The binder covers a surface of a bacterial DUF4160 domain-containing protein that draws on both ends of the chain: mainly the opening loop and strand, and a helix near the C-terminus with its short tail.

Target sequence: MPTFLQVGPYSFIFFSSDQREPAHIHVKRDRKLAKYWLDPITLEKNRGFKEHELNQIAKLITEHQPAILSAWHDYFDP

Starting nanobody sequence: EVQLVESGGGVVQPGGSLRLSCVASRIFSSNAINAWYRQTPGNQRDWLATITYRGSTFYADSVKGRFTVSRDNAKNTVYLQMNSLRPEDTALYYCRDEVKEYWGQGTLVTVSS

Predicted starting complex, target first:
């Protein structure tokens, strides 16, 4: 699972076993995991994050969205 | 089997600059994601910077503005330019292939007056 960004306690990762899906990103902290679509930025799944943490994560994804999307395509659409 | 070899470490004064290189034994895949980490004794390896094949970059807050990651795909090389070095930057620096999940041997950087 490539980790390509860490901001504070959050790691932003791709699962290498992901099938072809719309561009998305997983965010991990300890045992907590969330999945966000990237276009548009939308929460898909949440396991363990509280609402204020999800708000922080959404802001971070928004801030880095062009680079995350570019990294997604570099990884899955070579 | 791909090998990564870091070089360019050494001793430098606070405020100084140093450029690390990471050479791969094979041509980078077009989906390559490469990163720099560092480690002090007794601690986990700390992530510093990441670069994609096409040159998108990401930095840890602790080094943003001082360190720059870059790559030359024709030379199978990834670089870390380190400016405004501080004693707390003293560490063993590793490059990593994030897709294939393998590490180089590391290159030592010592920042000391």
């Amino acid at each position: 699972m490539p980790t390509f960004l860490q901001v504070g306690p959050y790691s932003f990762i791709f699962f290498s076993s992901d099938q072809r899906e719309p561009a998305h990103i997983h965010v991990k902290r300890d045992r907590k995991l969330a999945k966000y679509w990237l276009d548009p930025i939308t929460l898909e799944k949440n396991r363990g994050f509280k609402e204020h943490e999800l708000n922080q994560i959404a802001k971070l994804i928004t801030e880095h969205q062009p680079a995350i999307l570019s990294a997604w395509h570099d990884y899955f659409d070579p | 089997e791909v090998q990564l070899v870091e070089s360019g470490g050494g001793v430098v004064q606070p405020g100084g600059s140093l450029r690390l290189s990471c050479v791969a034994s094979r041509i980078f895949s077009s989906n390559a994601i490469n990163a720099w980490y560092r480690q002090t004794p007794g601690n986990q390896r700390d992530w510093l910077a990441t670069i994609t094949y096409r040159g998108s970059t990401f930095y840890a807050d602790s080094v943003k503005g001082r360190f720059t990651v870059s790559r030359d795909n024709a030379k199978n090389t990834v670089y870390l330019q380190m400016n405004s070095l501080r004693p707390e930057d003293t560490a063993l620096y590793y490059c990593r292939d994030e897709v294939k999940e393998y590490w180089g041997q590391g290159t030592l950087v010592t920042v000391s007056s």

Every structure and outcome here is computed, and none comes from measurement. Numbering runs sequentially along each chain, not by an antibody scheme. Each round makes substitutions in the template, the best binder so far, and is judged against it.

## Round 1

Would Phe58Tyr be considered an affinity-maturing change? No, it is predicted to erode affinity. It adds a hydroxyl to an aromatic ring in CDR2, but neither the starting design nor the variant can be placed reliably on the target, so contacts cannot explain the decline.

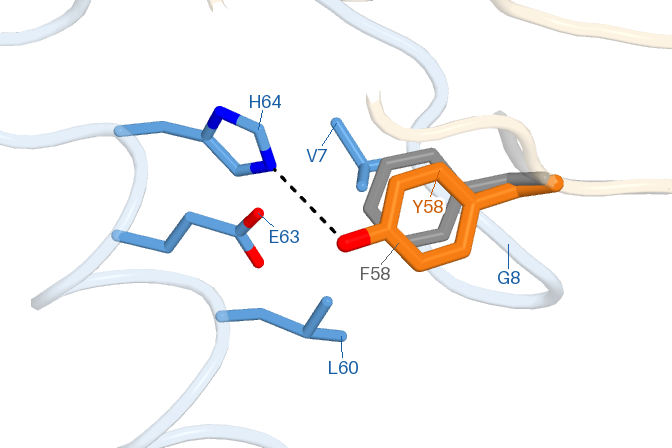
Phe58Tyr is shown with the old binder laid onto the new pose, the old side chain gray, the new one orange, and target Val7, Leu60, Glu63 and His64 blue. Here and below, any dashes link polar atoms that lie close in one sampled model; a bond that most other predictions lack is treated as absent in the text.

## Round 2

Would the Arg54Asn+Glu98Pro+Val99Ser variant be a stronger or a weaker candidate for binding? Weaker, the prediction suggests. CDR2 loses a positive charge, while CDR3 loses a negative charge and a hydrophobic side chain and gains a rigid proline. The binding geometry remains uncertain, and the starting design stays the template.

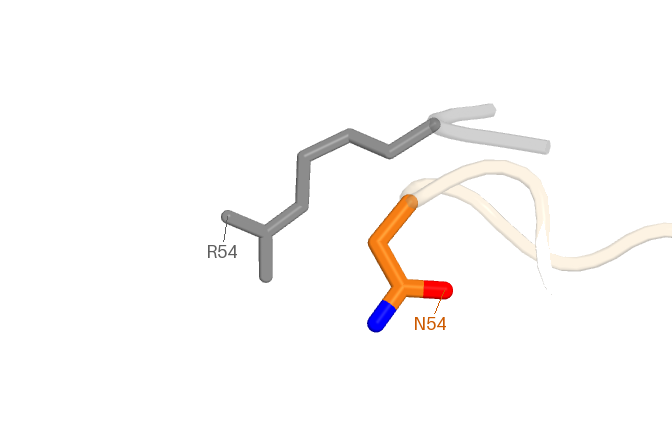
Arg54Asn is shown with the old binder laid onto the new pose and no target residue near enough to draw.

## Round 3

If you tried Ser30Lys, what outcome for binding would you anticipate? A predicted improvement. The binder now takes a well-defined position, with Lys30 in CDR1 resting against target Pro78. Lysine's long hydrocarbon stem may reach a proline ring that serine cannot. This variant becomes the template.

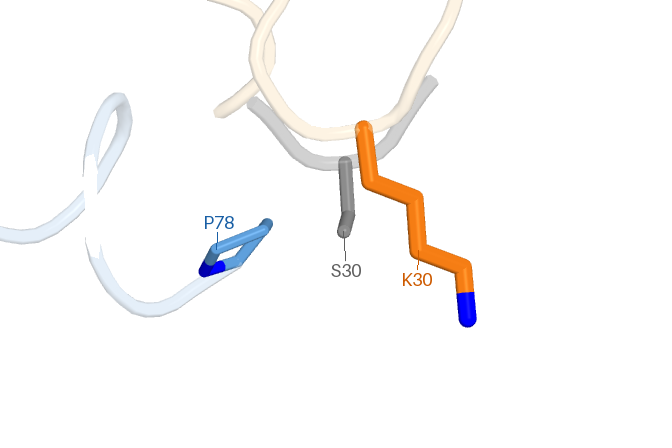
Ser30Lys is shown beside target Pro78.

## Round 4

Is the Glu98Asp variant worth pursuing for binding? No, it is predicted to bind worse. Glu98 in CDR3 lies against target Pro2, whereas the variant has no dependable placement. Aspartate keeps the charge but is one carbon shorter, which suggests that reach matters here.

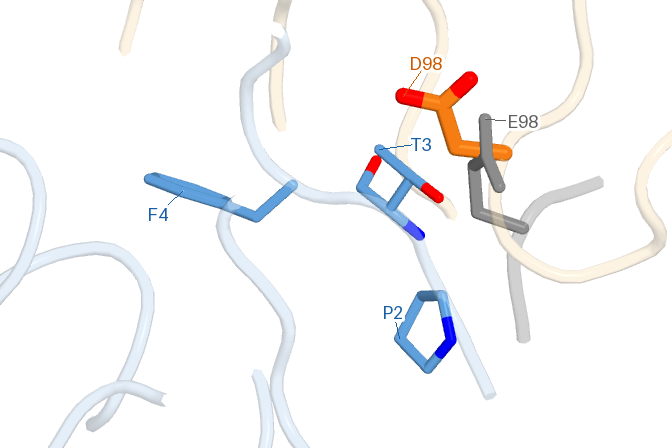
Glu98Asp is shown with target Pro2, Thr3 and Phe4.

## Round 5

Would Thr50Asn+Thr52Arg+Ser56Lys count as affinity maturation? No, predicted affinity falls sharply. In the template's CDR2, Thr50 touches target Phe4 and hydrogen-bonds to its backbone. Thr52 sits against target Ala71 and Asp74, bonding to the latter, and Ser56 hydrogen-bonds to target Ser70.

The variant cannot be placed with confidence. Positive charges might look attractive near an aspartate, but this close fit probably needs short hydroxyl-bearing side chains. No single substitution can be blamed.

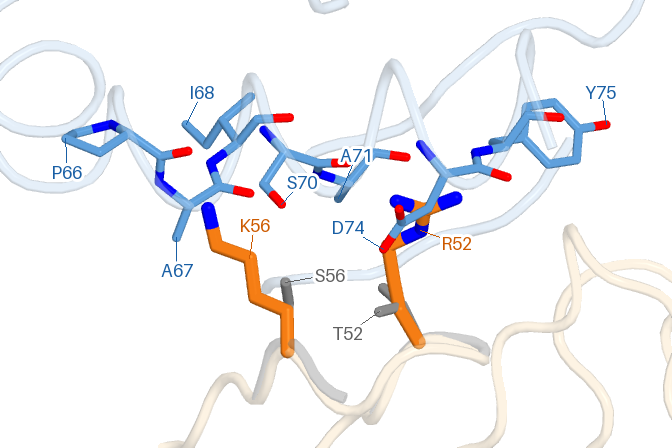
Thr52Arg+Ser56Lys is overlaid on the earlier pose near target Ala67, Ser70, Ala71 and Asp74.

## Round 6

Would Arg54Tyr make a stronger or a weaker candidate? Weaker, as modelled. Arg54 in CDR2 leans on target Asp74, and with tyrosine the binder's position becomes uncertain. Losing a positive charge beside that acidic residue is a plausible cause.

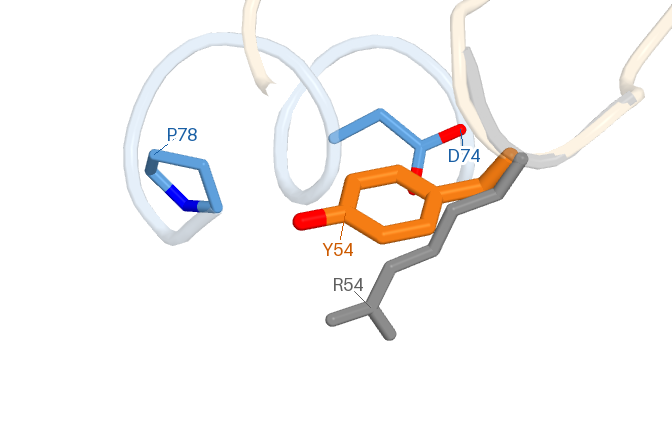
Arg54Tyr is overlaid on the earlier pose near target Asp74 and Pro78.

## Round 7

What would you anticipate for binding from Ile33Leu+Thr50Val+Val99Met? A steep predicted decline. In the template, Ile33 in CDR1 meets target Pro2 and Tyr75, Val99 in CDR3 meets that same tyrosine, and Thr50 bonds to the backbone of target Phe4. The variant has no reliable binding mode.

Valine resembles threonine in shape but lacks its hydrogen-bonding hydroxyl, and the other substitutions reshape hydrophobic side chains. Any of them could contribute.

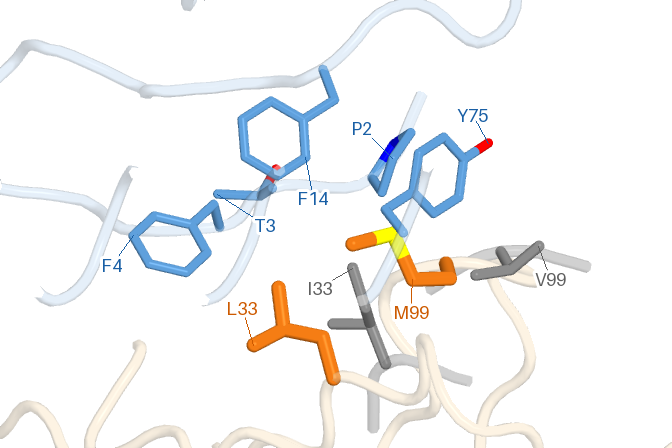
Ile33Leu+Val99Met is shown with target Pro2, Phe4, Phe14 and Tyr75.

## Round 8

Is Asn31Arg+Phe58Met+Lys100Thr worth pursuing? Yes, it is predicted to bind better. Arg31 in CDR1 keeps asparagine's contacts with target Tyr75 and Pro78 and adds a hydrogen bond to the tyrosine's backbone. Flexible Met58 retains phenylalanine's contacts with target Phe4, Leu5 and Ala67, trading Ala71 for His64. Binder position 100 makes no lasting contact either way.

Elsewhere, Ser56 loses its bond to target Ser70, and Val99 leaves target Tyr75. The new contacts may outweigh these losses, though the credit cannot be divided. All three substitutions enter the template.

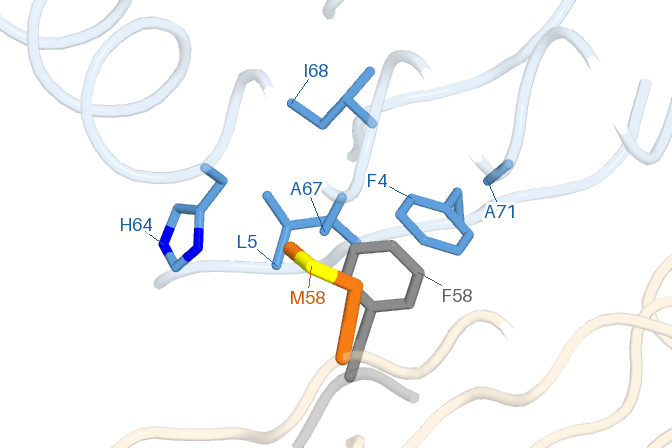
Phe58Met is shown with target Phe4, Leu5, His64, Ala67 and Ala71.

## Round 9

Would Ser56Thr be considered an affinity-maturing change? Yes, predicted affinity rises greatly. Ser56 in CDR2 now hydrogen-bonds to target Asp74. Threonine keeps that bond, restores the one to target Ser70, and nestles against Ala67 and Ala71 on the same helix, although Met58 lets go of target Ala67.

The added methyl probably fills space beside the small alanines and steadies the hydroxyl. Thr56 joins the template.

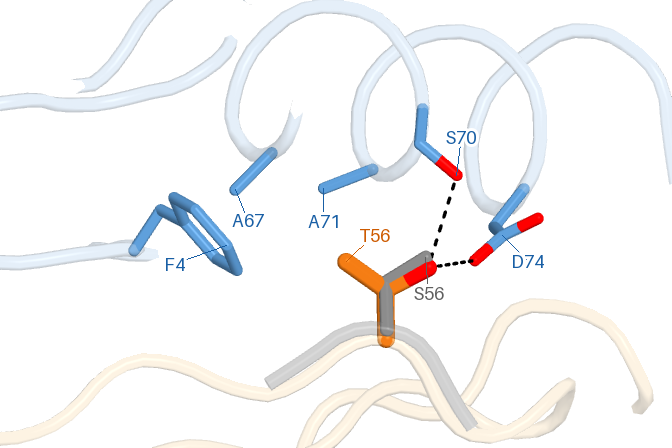
Ser56Thr is shown with target Ala67, Ser70, Ala71 and Asp74.

## Round 10

Would the Met58Trp variant be a stronger or a weaker candidate? Much weaker, by prediction. Met58 fits against target Phe4, Leu5 and His64, where strand meets helix, while the variant finds no convincing placement. Tryptophan's rigid double ring may be too bulky there.

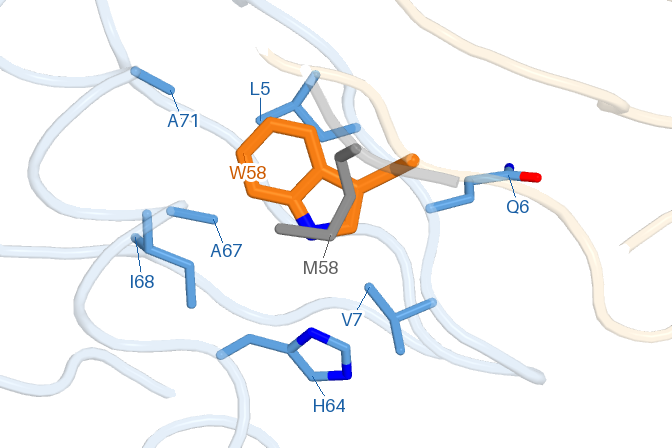
Met58Trp is shown with target Leu5, Gln6, His64 and Ala67.

## Round 11

If you tried Arg54His, what would you expect for binding? A computed decline. Histidine touches target Asp74 just as arginine does, so the contacts alone do not explain it. Histidine is mostly uncharged at neutral pH, however, and a preference for positive charge would also fit the tyrosine and asparagine variants.

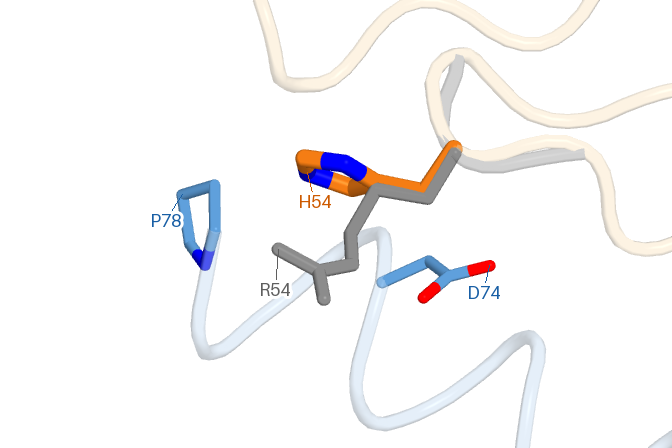
Arg54His is shown with target Asp74 and Pro78.

## Round 12

Is the Thr100Ser variant worth pursuing? Not for binding, which is predicted to stay about the same. Neither residue at this CDR3 position keeps a contact with the target, so the methyl group probably matters little. The template retains Thr100.

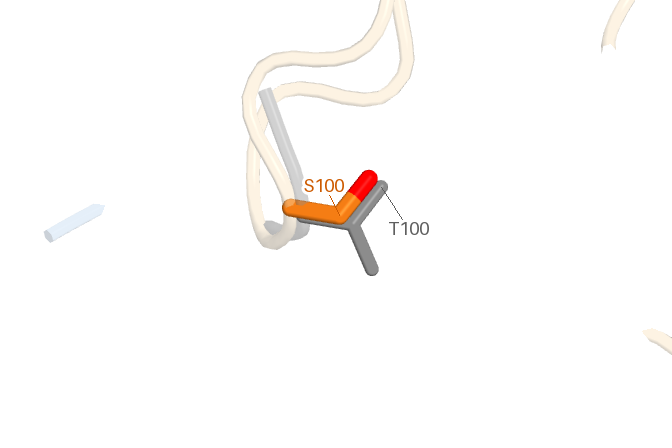
Thr100Ser is shown with no target residue near enough to draw.

## Round 13

Would Lys30Leu+Glu98Asp+Val99Asn mature affinity? No, it severely erodes predicted affinity. In this template, Lys30 only grazes target Asp74 and Pro78, while Glu98 and Val99 press on target Pro2. The variant's placement is unresolved.

A shorter residue at 98 and a polar one at 99 may spoil the fit around that proline. Glu98Asp also fares worse alone in round 4, but its share here is unknown.

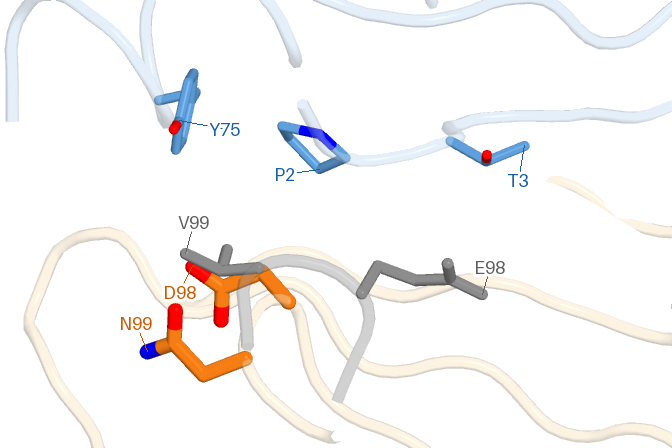
Glu98Asp+Val99Asn is overlaid on the earlier pose near target Pro2, Thr3 and Tyr75.

## Round 14

Would Arg31Trp+Arg54Asn+Thr56Val give a stronger or a weaker candidate? Far weaker, as modelled. In the template, Arg31 bonds to the backbone of target Tyr75, Arg54 meets target Asp74, and Thr56 bonds to target Ser70 and Asp74. No trustworthy arrangement emerges for the variant. Removing both charges and the hydroxyl probably undoes much of this polar network, though the effects cannot be separated.

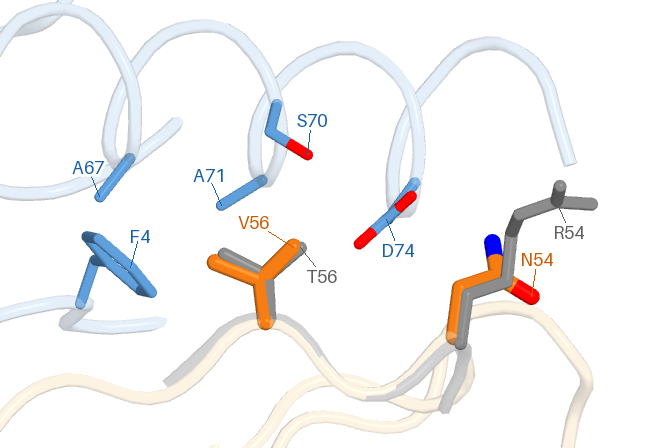
Arg54Asn+Thr56Val is overlaid on the earlier pose near target Ala67, Ser70, Ala71 and Asp74.

## Round 15

What outcome for binding would you anticipate from Met58Lys? A large predicted decline. Lysine keeps methionine's contacts with target Phe4, Leu5 and His64 and even hydrogen-bonds to the histidine, but Thr56 loses its bond to target Ser70. That loss, together with a charge placed among hydrophobic residues, may cost more than the new bond returns.

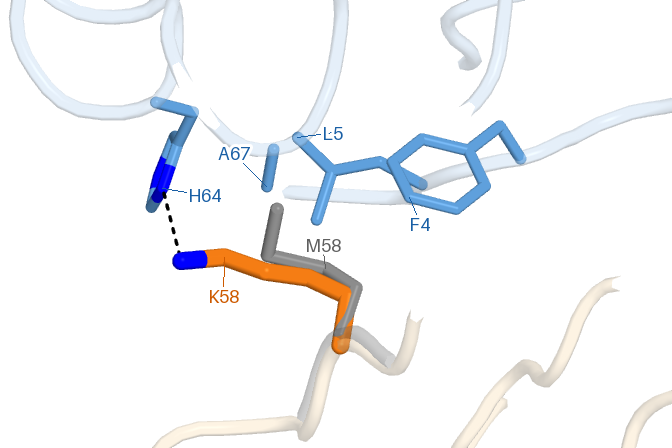
Met58Lys is shown with target Phe4, Leu5, His64 and Ala67.

## Round 16

Is the Met58His variant worth pursuing? No, it is expected to bind far worse. Histidine likewise keeps the contacts with target Phe4, Leu5 and His64 and adds a hydrogen bond to the last. Meanwhile, Thr56 loses its contact with target Ala67 and its bond to target Ser70. A polar ring here seems to suit the hydrophobic patch poorly and to unsettle the nearby threonine.

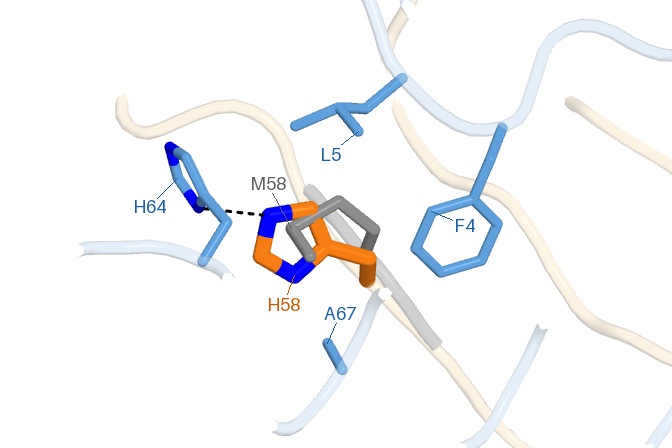
Met58His is shown with target Phe4, Leu5, His64 and Ala67.

## What the target wants

The best design is the template from round 9, carrying Ser30Lys+Asn31Arg+Ser56Thr+Phe58Met+Lys100Thr. It has a confidently modelled interface and is predicted to bind far better than the start.

Final sequence: EVQLVESGGGVVQPGGSLRLSCVASRIFSKRAINAWYRQTPGNQRDWLATITYRGTTMYADSVKGRFTVSRDNAKNTVYLQMNSLRPEDTALYYCRDEVTEYWGQGTLVTVSS

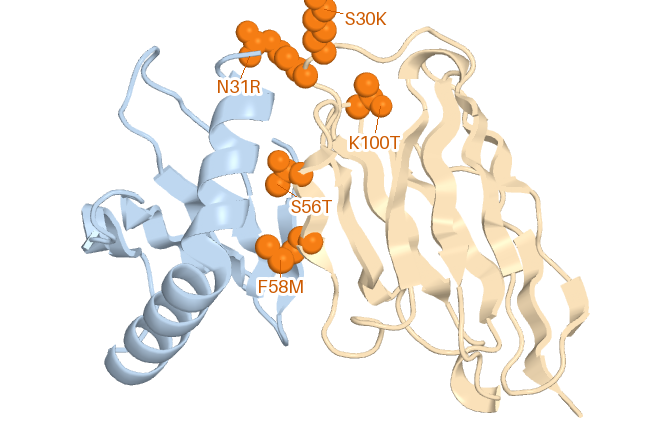
The whole final complex shows the target in pale blue and the binder in pale orange, with side chains that differ from the start as orange spheres.

Along the target's helix, the predictions favor short hydroxyl-bearing side chains in CDR2. Binder Thr52 and Thr56 lie against the helix's alanine surface and bond to its Asp74, with Thr56 also reaching target Ser70. Arginine is preferred at binder position 54, beside that aspartate. Toward the target's tail, Lys30 helps when introduced but ends up peripheral, while Arg31, never tested alone, bonds to the backbone of target Tyr75.

At the target's opening strand, the predictions favor a flexible, nonpolar methionine at binder position 58 and keeping Thr50 bonded to the backbone of target Phe4. The untested framework residues Tyr37 and Trp47 also meet this strand, at target Gln6. Around target Pro2, the favored binder residues remain the branched, hydrophobic Ile33 and Val99 and the long Glu98.

The predictions disfavor tryptophan or polar residues at 58, uncharged replacements at 54, a shorter acid at 98, and combinations that strip hydroxyls from CDR2. As lysine and histidine at 58 show, an added hydrogen bond need not improve predicted binding when nearby contacts are lost.